# A minibinder at the surface of a bacterial nucleotidyltransferase

The target is a bacterial nucleotidyltransferase.

Target sequence: MFKAEKQILKKIIGKLKKALGNGLIAVVAFGSRVRGDFTGESDFDVLIVVRERNADILNKIINIFQEFELKTNIPFSPIVKSMKTFEKEKAYQTGFFRNIESEGVPNNSCFHIRT

Starting binder, the first reference: NVSEALIDRKNEEVFQRILARMRQHGKDPSKLSPEFIEFMKERIGEYVSDGLVMFDQRGILTPENIERLLRKIVYAISEQGFRELN

Predicted complex (target, then binder):
């Protein structure tokens, strides 16, 4: 993941925290852009874990990513999971969870991860 | 704008396509637990609504992009269904 992309994601996380408060649990970048094996056409995959998912929260998240996509030309692909659904992904060991586990690990901040 | 009716129709379409794909691969979806079926429907709902709202926001809510989205969801979730029956 390029340094400029990290800075943009940090700004997005700031907006997400302001909009969602304690409802924002984690933000995890993953996928080919994080691994460094992407083509120039690959989306920037971002997992957003929220306490509860509803239409208002989904719209807020997608609007924030759209704002930054328009400004930066980075093709974000936000994937929004409730904490409940994410725990089920883990319990069932889904392909999605295994990708997050192998690629995305939050550091000391629950809103930031490697690469 | 993405309506609830559109999302509901696509959710049901995806669910039925997953069941059909499982049967085509020799798996019996009636053996899936009620809890797993609920989880499957939750995942479908999340992926469909995320994708359709994002396409609408980007001005690319086209039949082609919708079908590409649904195919990806059917594939990913049916693979989990196969593993659950093992």
């Amino acid at each position: 993941m390029f340094k400029a992309e990290k800075q943009i994601l940090k700004k997005i996380i700031g907006k997400l925290k302001k909009a969602l408060g304690n409802g924002l649990i984690a933000v995890v970048a993953f996928g080919s852009r994080v691994r460094g094996d992407f083509t120039g056409e690959s989306d920037f995959d971002v997992l957003i874990v929220v306490r509860e998912r509803n239409a208002d929260i989904l719209n807020k998240i997608i609007n924030i990513f759209q704002e930054f996509e328009l400004k930066t030309n980075i093709p974000f692909s936000p994937i929004v999971k409730s904490m409940k659904t994410f725990e089920k992904e883990k319990a069932y060991q889904t392909g999605f969870f295994r990708n997050i586990e192998s690629e995305g690990v939050p550091n000391n901040s629950c809103f930031h991860i490697r690469t | 704008n993405v309506s609830e009716a559109l999302i509901d129709r696509k959710n049901e379409e995806v669910f039925q396509r997953i069941l059909a794909r499982m049967r085509q691969h020799g798996k019996d979806p009636s053996k899936l637990s009620p809890e797993f079926i609920e989880f499957m429907k939750e995942r479908i709902g999340e992926y469909v609504s995320d994708g359709l709202v994002m396409f609408d926001q980007r001005g690319i809510l086209t039949p082609e992009n919708i079908e590409r989205l649904l195919r990806k969801i059917v594939y990913a979730i049916s693979e989990q269904g196969f593993r659950e029956l093992n």

The structures and binding effects described here all come from computational prediction, and none has been measured.

## The middle of the binder's second helix

For this binder, Gly45Glu is predicted to be binding-neutral. Gly45 only grazes the target's Arg53, and the glutamate finds no lasting partner. An acid placed near an arginine does not necessarily pair with it. The starting design remains the reference.

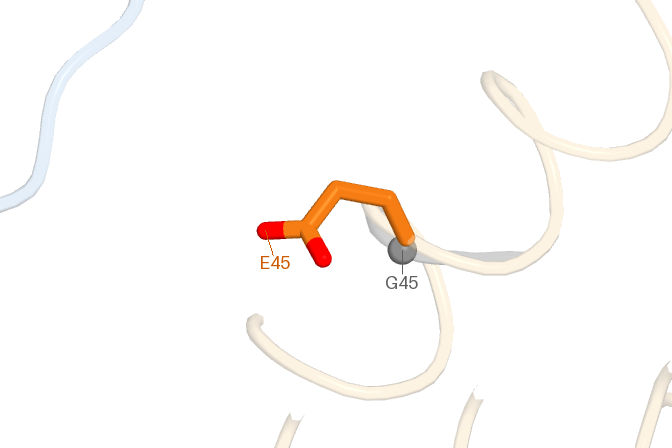
Gly45Glu, with no target residue near enough to draw; close-ups show the old side chain in gray, the new one in orange and any target residues in blue. Each close-up shows one of several predicted models, with close polar atoms joined by dashes; some don't hold up in repeat predictions, and the text doesn't count them.

When Glu46Arg is introduced into the reference, predicted binding is weakened. Glu46 forms a salt bridge with the target's Lys81, hydrogen-bonds to its Thr85 and lies against its Arg53. The mutant cannot be placed reliably on the target, so its contacts are unknown, but a positive side chain between a lysine and an arginine is likely to be repelled. Glu46 stays.

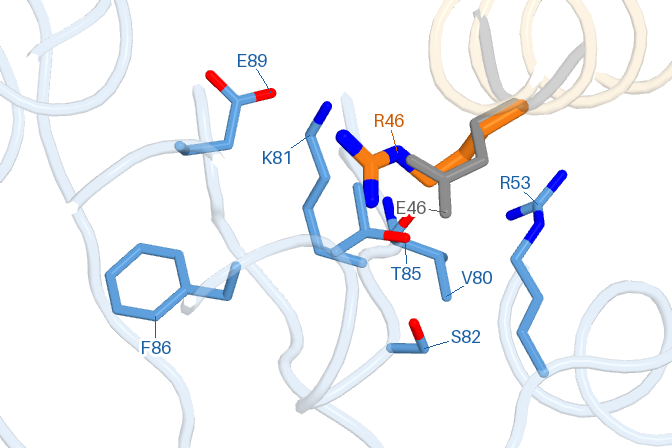
Glu46Arg, laid onto the reference's pose, among target residues including Arg53, Lys81 and Thr85.

## The target's loop at Thr94 and the neighbouring helix

The Gln80Asp mutant is one to keep, with far better predicted binding. In the binder's third helix, Gln80 rests against the target's Thr94 and hydrogen-bonds to the backbone of its Tyr92. Aspartate preserves the threonine contact but bonds to the backbone of the target's Gly95, where the loop gives way to a helix. Backbone NH groups at the start of a helix are good partners for a short carboxylate, which may explain the gain even though the binder's Arg83 loses its bond to the backbone of the target's Gln93. This mutant becomes the reference.

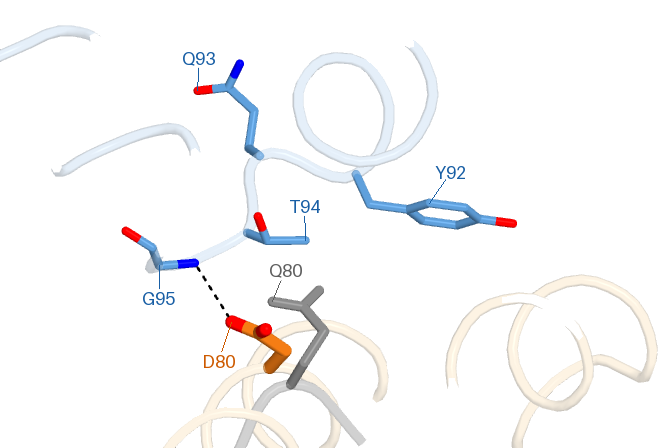
Gln80Asp beside the target's Tyr92, Gln93, Thr94 and Gly95.

Following Phe39Met, the binder is expected to hold the target far more weakly. Phe39, in the second helix, nestles among the target's Lys88, Glu89, Tyr92 and Thr94. Methionine reaches most of these but loses Glu89. Although it too is hydrophobic, its flexible chain probably fills the site less well than a broad, rigid ring. The edit is dropped.

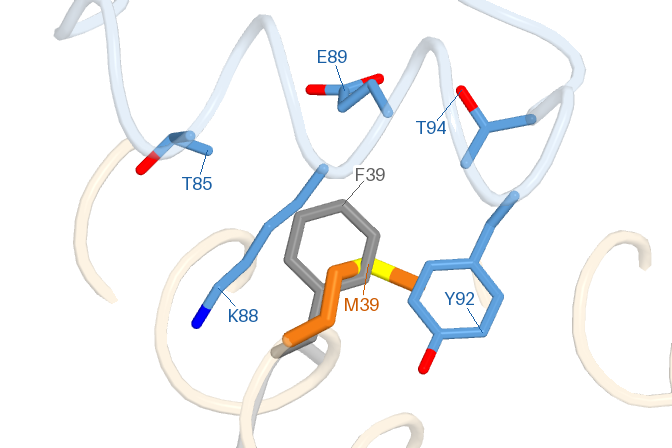
Phe39Met with the target's Thr85, Lys88, Glu89, Tyr92 and Thr94.

Introduced into this binder, Glu46Trp is a large setback for modelled binding. Tryptophan still touches the target's Thr85, but gives up the hydrogen bond to it, the salt bridge with the target's Lys81 and the contact with its Arg53. The binder's neighbouring Tyr47 also loses its hydrogen bond to that lysine. A bulky, uncharged ring appears to disrupt this polar network, and the reference is unchanged.

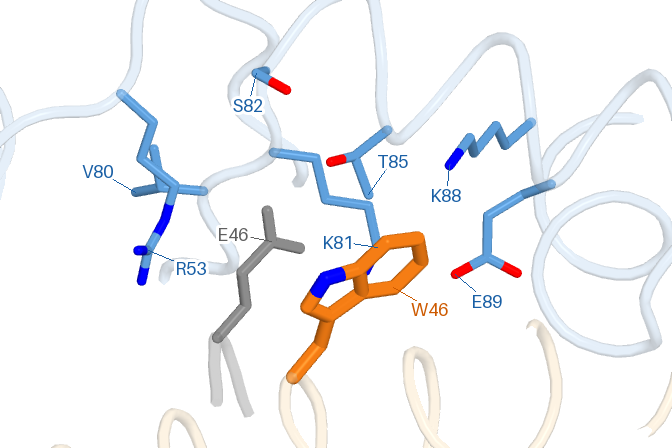
Glu46Trp among target residues including Arg53, Lys81, Ser82 and Thr85.

For this binder, Phe39Gly is predicted to hinder binding severely. No dependable model of the complex emerges, so the new contacts cannot be read. Glycine removes the whole side chain that lay against the target's helix and loop, and it may also loosen the binder's own helix. Phe39 is retained.

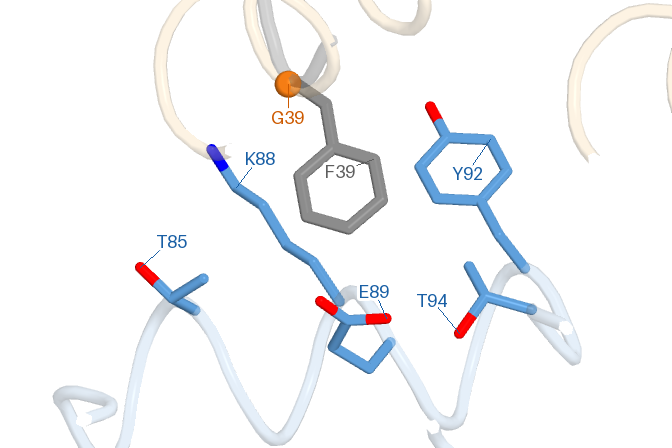
Phe39Gly, laid onto the reference's pose, with the target's Thr85, Lys88, Glu89, Tyr92 and Thr94.

## The target's helix around Ile62

When Gln57Lys is introduced into the reference, computed binding is improved. Both side chains, late in the binder's second helix, lie against the target's Ile62 and hydrogen-bond to its Asn63. Lysine also rests along the target's Gln66, in place of a hydrogen bond from the binder's backbone.

The effects spread along the helix. The binder's Asp50 and Met54 come into contact with the target's Leu58 and Pro78, respectively, while the binder's Glu46 trades its bonds to the target's Lys81 and Thr85 for a salt bridge with Arg53. The gain may owe as much to this reseating as to the lysine's own contacts. Lys57 joins Asp80 in the reference.

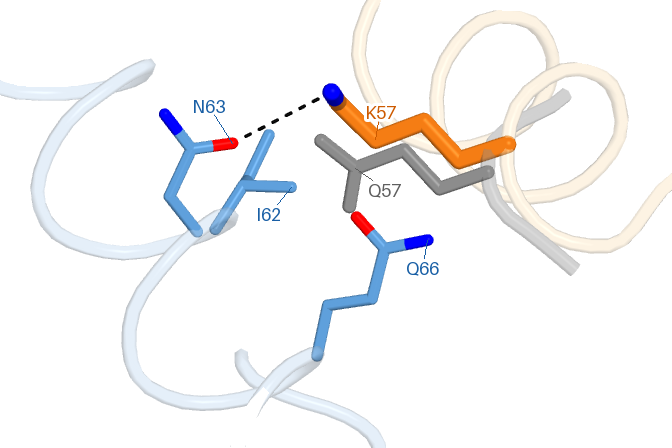
Gln57Lys with the target's Ile62, Asn63 and Gln66.

## The binder's third helix and the target's basic patch

The Tyr75Arg mutant shows no clear gain or loss in predicted binding. Neither side chain at this position in the third helix makes a sustained contact with the target, which probably explains the tolerance. The binder's Arg58 gains some packing against the target's Glu69 without evident benefit, and the edit is not carried forward.

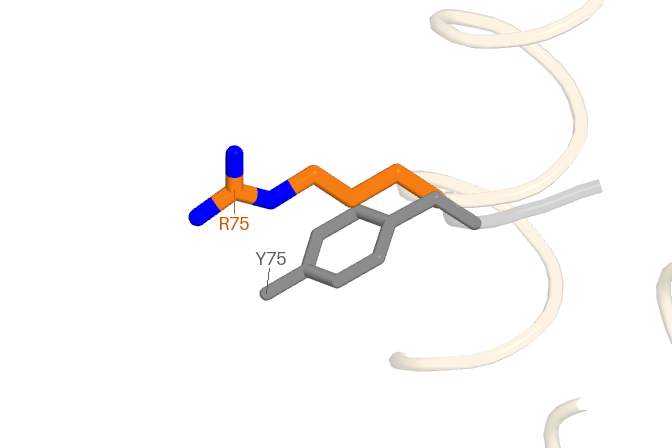
Tyr75Arg, with no target residue near enough to draw.

Following Glu46Asp, the binder is expected to bind about as strongly as before. In the current reference, Glu46 lies against the target's Arg53 and forms a salt bridge with it, and aspartate does the same. The binder's Arg43 loses packing against the target's Glu89 and Thr94, but also escapes the like charge of its Lys81. Beside the arginine and tryptophan mutants, this suggests that negative charge matters more than exact length at position 46. The reference keeps glutamate.

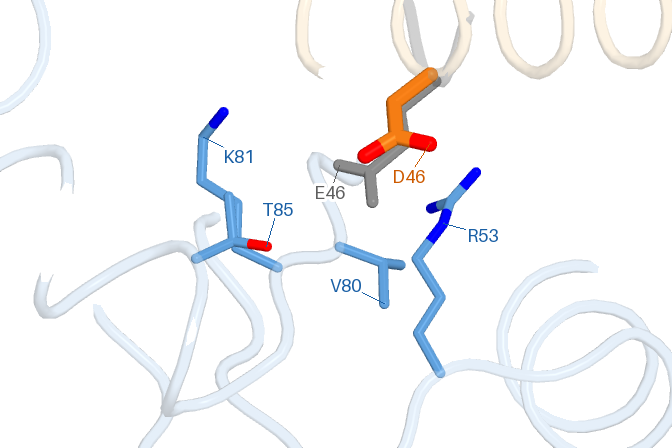
Glu46Asp with the target's Arg53, Val80, Lys81 and Thr85.

Introduced into this binder, Glu84Leu is a neutral change for modelled binding. Either side chain leans from the third helix onto the target's Tyr92, so this contact seems not to depend on charge. Elsewhere, the binder's Glu46 switches its salt bridge from the target's Arg53 to Lys81, among other shifts that bring no net benefit. Glu84 stays.

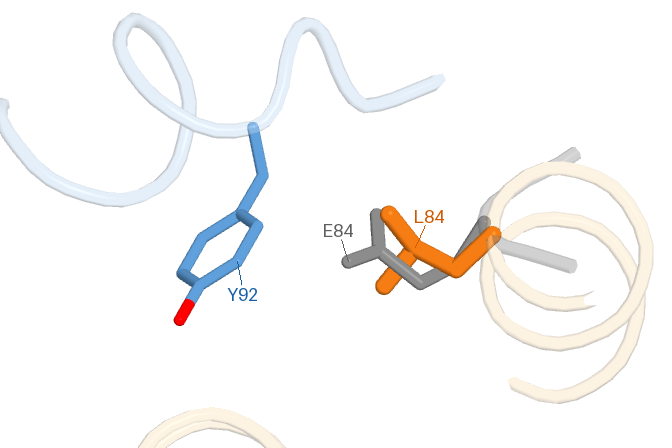
Glu84Leu beside the target's Tyr92.

For this binder, Asp80His is predicted to hinder binding greatly. Histidine touches the target's Gly95, but loses both the hydrogen bond to that residue's backbone and the contact with the target's Thr94. Glutamine and histidine thus both fall well short of aspartate, supporting the inference that this stretch of backbone prefers a compact, negatively charged acceptor. Asp80 is retained.

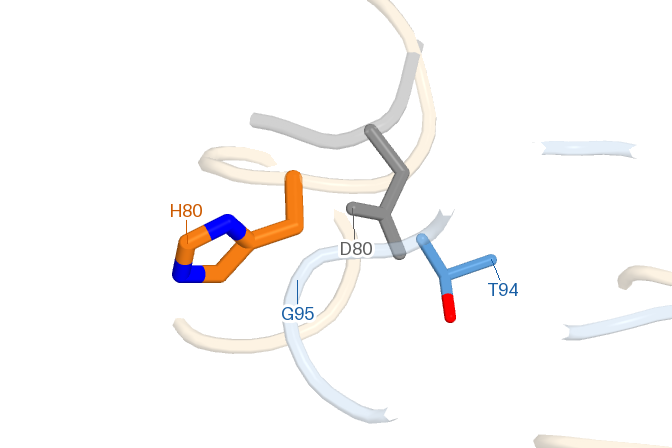
Asp80His beside the target's Thr94 and Gly95.

When Glu46Trp is introduced into the reference that now carries Lys57, predicted binding is sharply weakened. The salt bridge with the target's Arg53 disappears, and the ring settles against the target's Thr85, Lys88 and Glu89. Here it seems to crowd the binder's other aromatic residues, since Phe39 loses the target's Glu89 and Phe36 loses its Tyr92. New hydrogen bonds elsewhere do not make up the difference, and the edit is dropped in this background too.

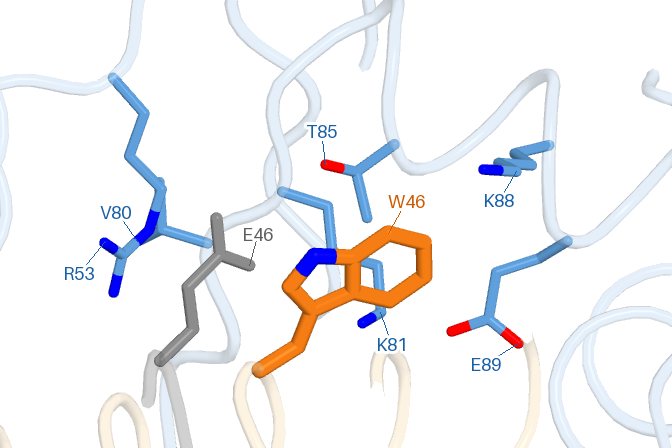
Glu46Trp in the Lys57 background, among target residues including Arg53, Thr85, Lys88 and Glu89.

## The edge of the target's strand

The Asp50Asn mutant is one to keep, as it is computed to bind far better. In the reference, Asp50 of the second helix forms a salt bridge with the target's Arg53 and touches its Leu58. Asparagine exchanges these contacts for hydrogen bonds to the backbone of the target's Pro78 and Val80.

The side chains are nearly the same size, but an amide can donate hydrogen bonds as well as accept them. That suits the carbonyl and NH groups along a strand's edge, and probably outweighs the lost ion pair. Asn50 enters the reference alongside Lys57 and Asp80.

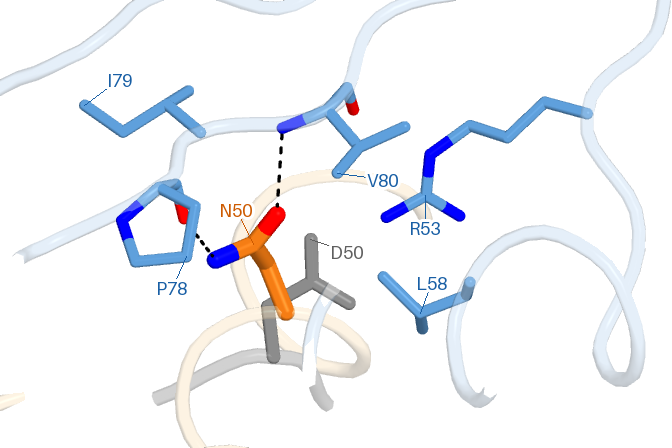
Asp50Asn with the target's Arg53, Leu58, Pro78, Ile79 and Val80.

## The flanks of the interface

Following Glu42Ile, the binder is predicted to bind about as well as before. Glu42, in the second helix, forms a salt bridge with the target's Lys88, whereas isoleucine only brushes the target's Thr85. Ion pairs that compete with water often contribute little, which may be the case here. The reference is unchanged.

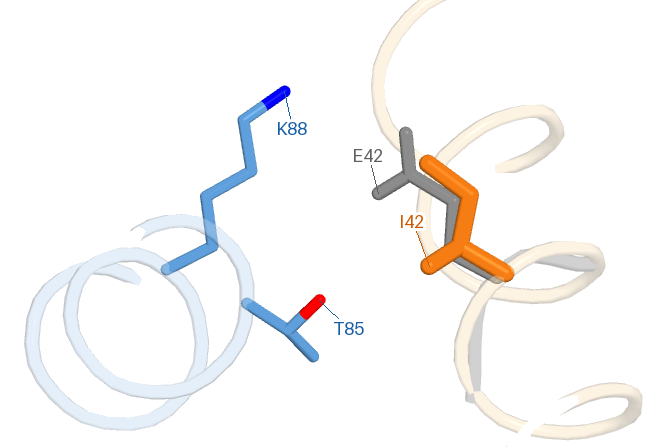
Glu42Ile with the target's Thr85 and Lys88.

Introduced into this binder, Lys57His is a neutral change for computed binding. Histidine preserves the contact with the target's Ile62 and the bond from the binder's backbone to the target's Gln66. It lies against the target's Asn63 and hydrogen-bonds to its Asn59 instead. Since histidine is mostly uncharged at neutral pH, a full positive charge seems unnecessary here. Lys57 stays.

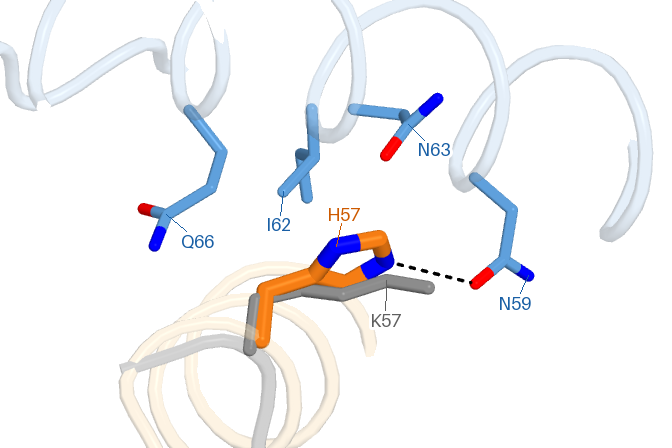
Lys57His with the target's Asn59, Ile62, Asn63 and Gln66.

For this binder, Phe36Tyr is expected to be binding-neutral. Early in the second helix, either ring rests against the target's Tyr92, and the added hydroxyl finds no hydrogen-bonding partner on the target. The shared ring appears to supply the contact, and the reference keeps phenylalanine.

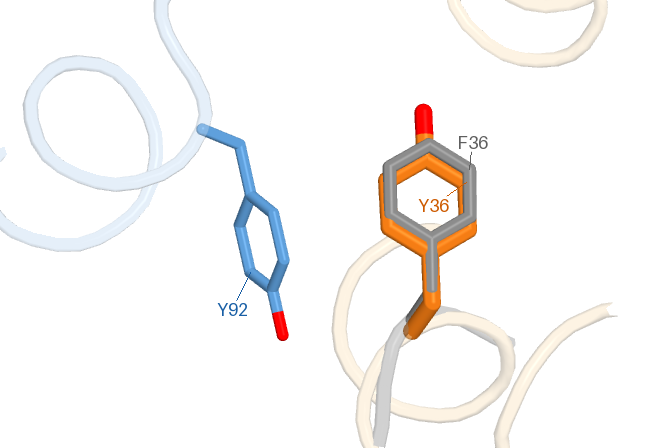
Phe36Tyr beside the target's Tyr92.

## The interface as a whole

The best design of the series carries Asp50Asn, Gln57Lys and Gln80Asp, and is predicted to bind far better than the starting binder.

Its sequence: NVSEALIDRKNEEVFQRILARMRQHGKDPSKLSPEFIEFMKERIGEYVSNGLVMFDKRGILTPENIERLLRKIVYAISEDGFRELN

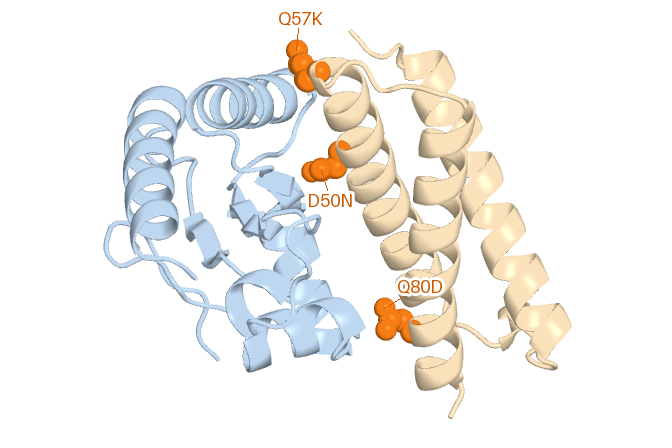
The whole final complex, with the target in pale blue, the binder in pale orange and the side chains changed by Asp50Asn, Gln57Lys and Gln80Asp as orange spheres.

The predictions favor a binder whose short polar side chains match the target's backbone: asparagine at binder position 50 for the target's strand at Pro78 and Val80, and aspartate at position 80 for the start of the target's helix at Gly95. They also favor phenylalanine at position 39, set among the target's Lys88, Glu89, Tyr92 and Thr94, and an acid of either length at position 46, facing the target's Arg53 and Lys81. At position 57, lysine is preferred to glutamine against the target's helix around Ile62, and histidine serves about as well as lysine.

Binder positions 36, 42, 45, 75 and 84 each tolerate the one substitution tried, without predicted gain. The changes to avoid are a flexible or absent side chain in place of the ring at 39, a positive charge or bulky aromatic at 46, and a larger residue such as histidine or glutamine in place of the aspartate at 80.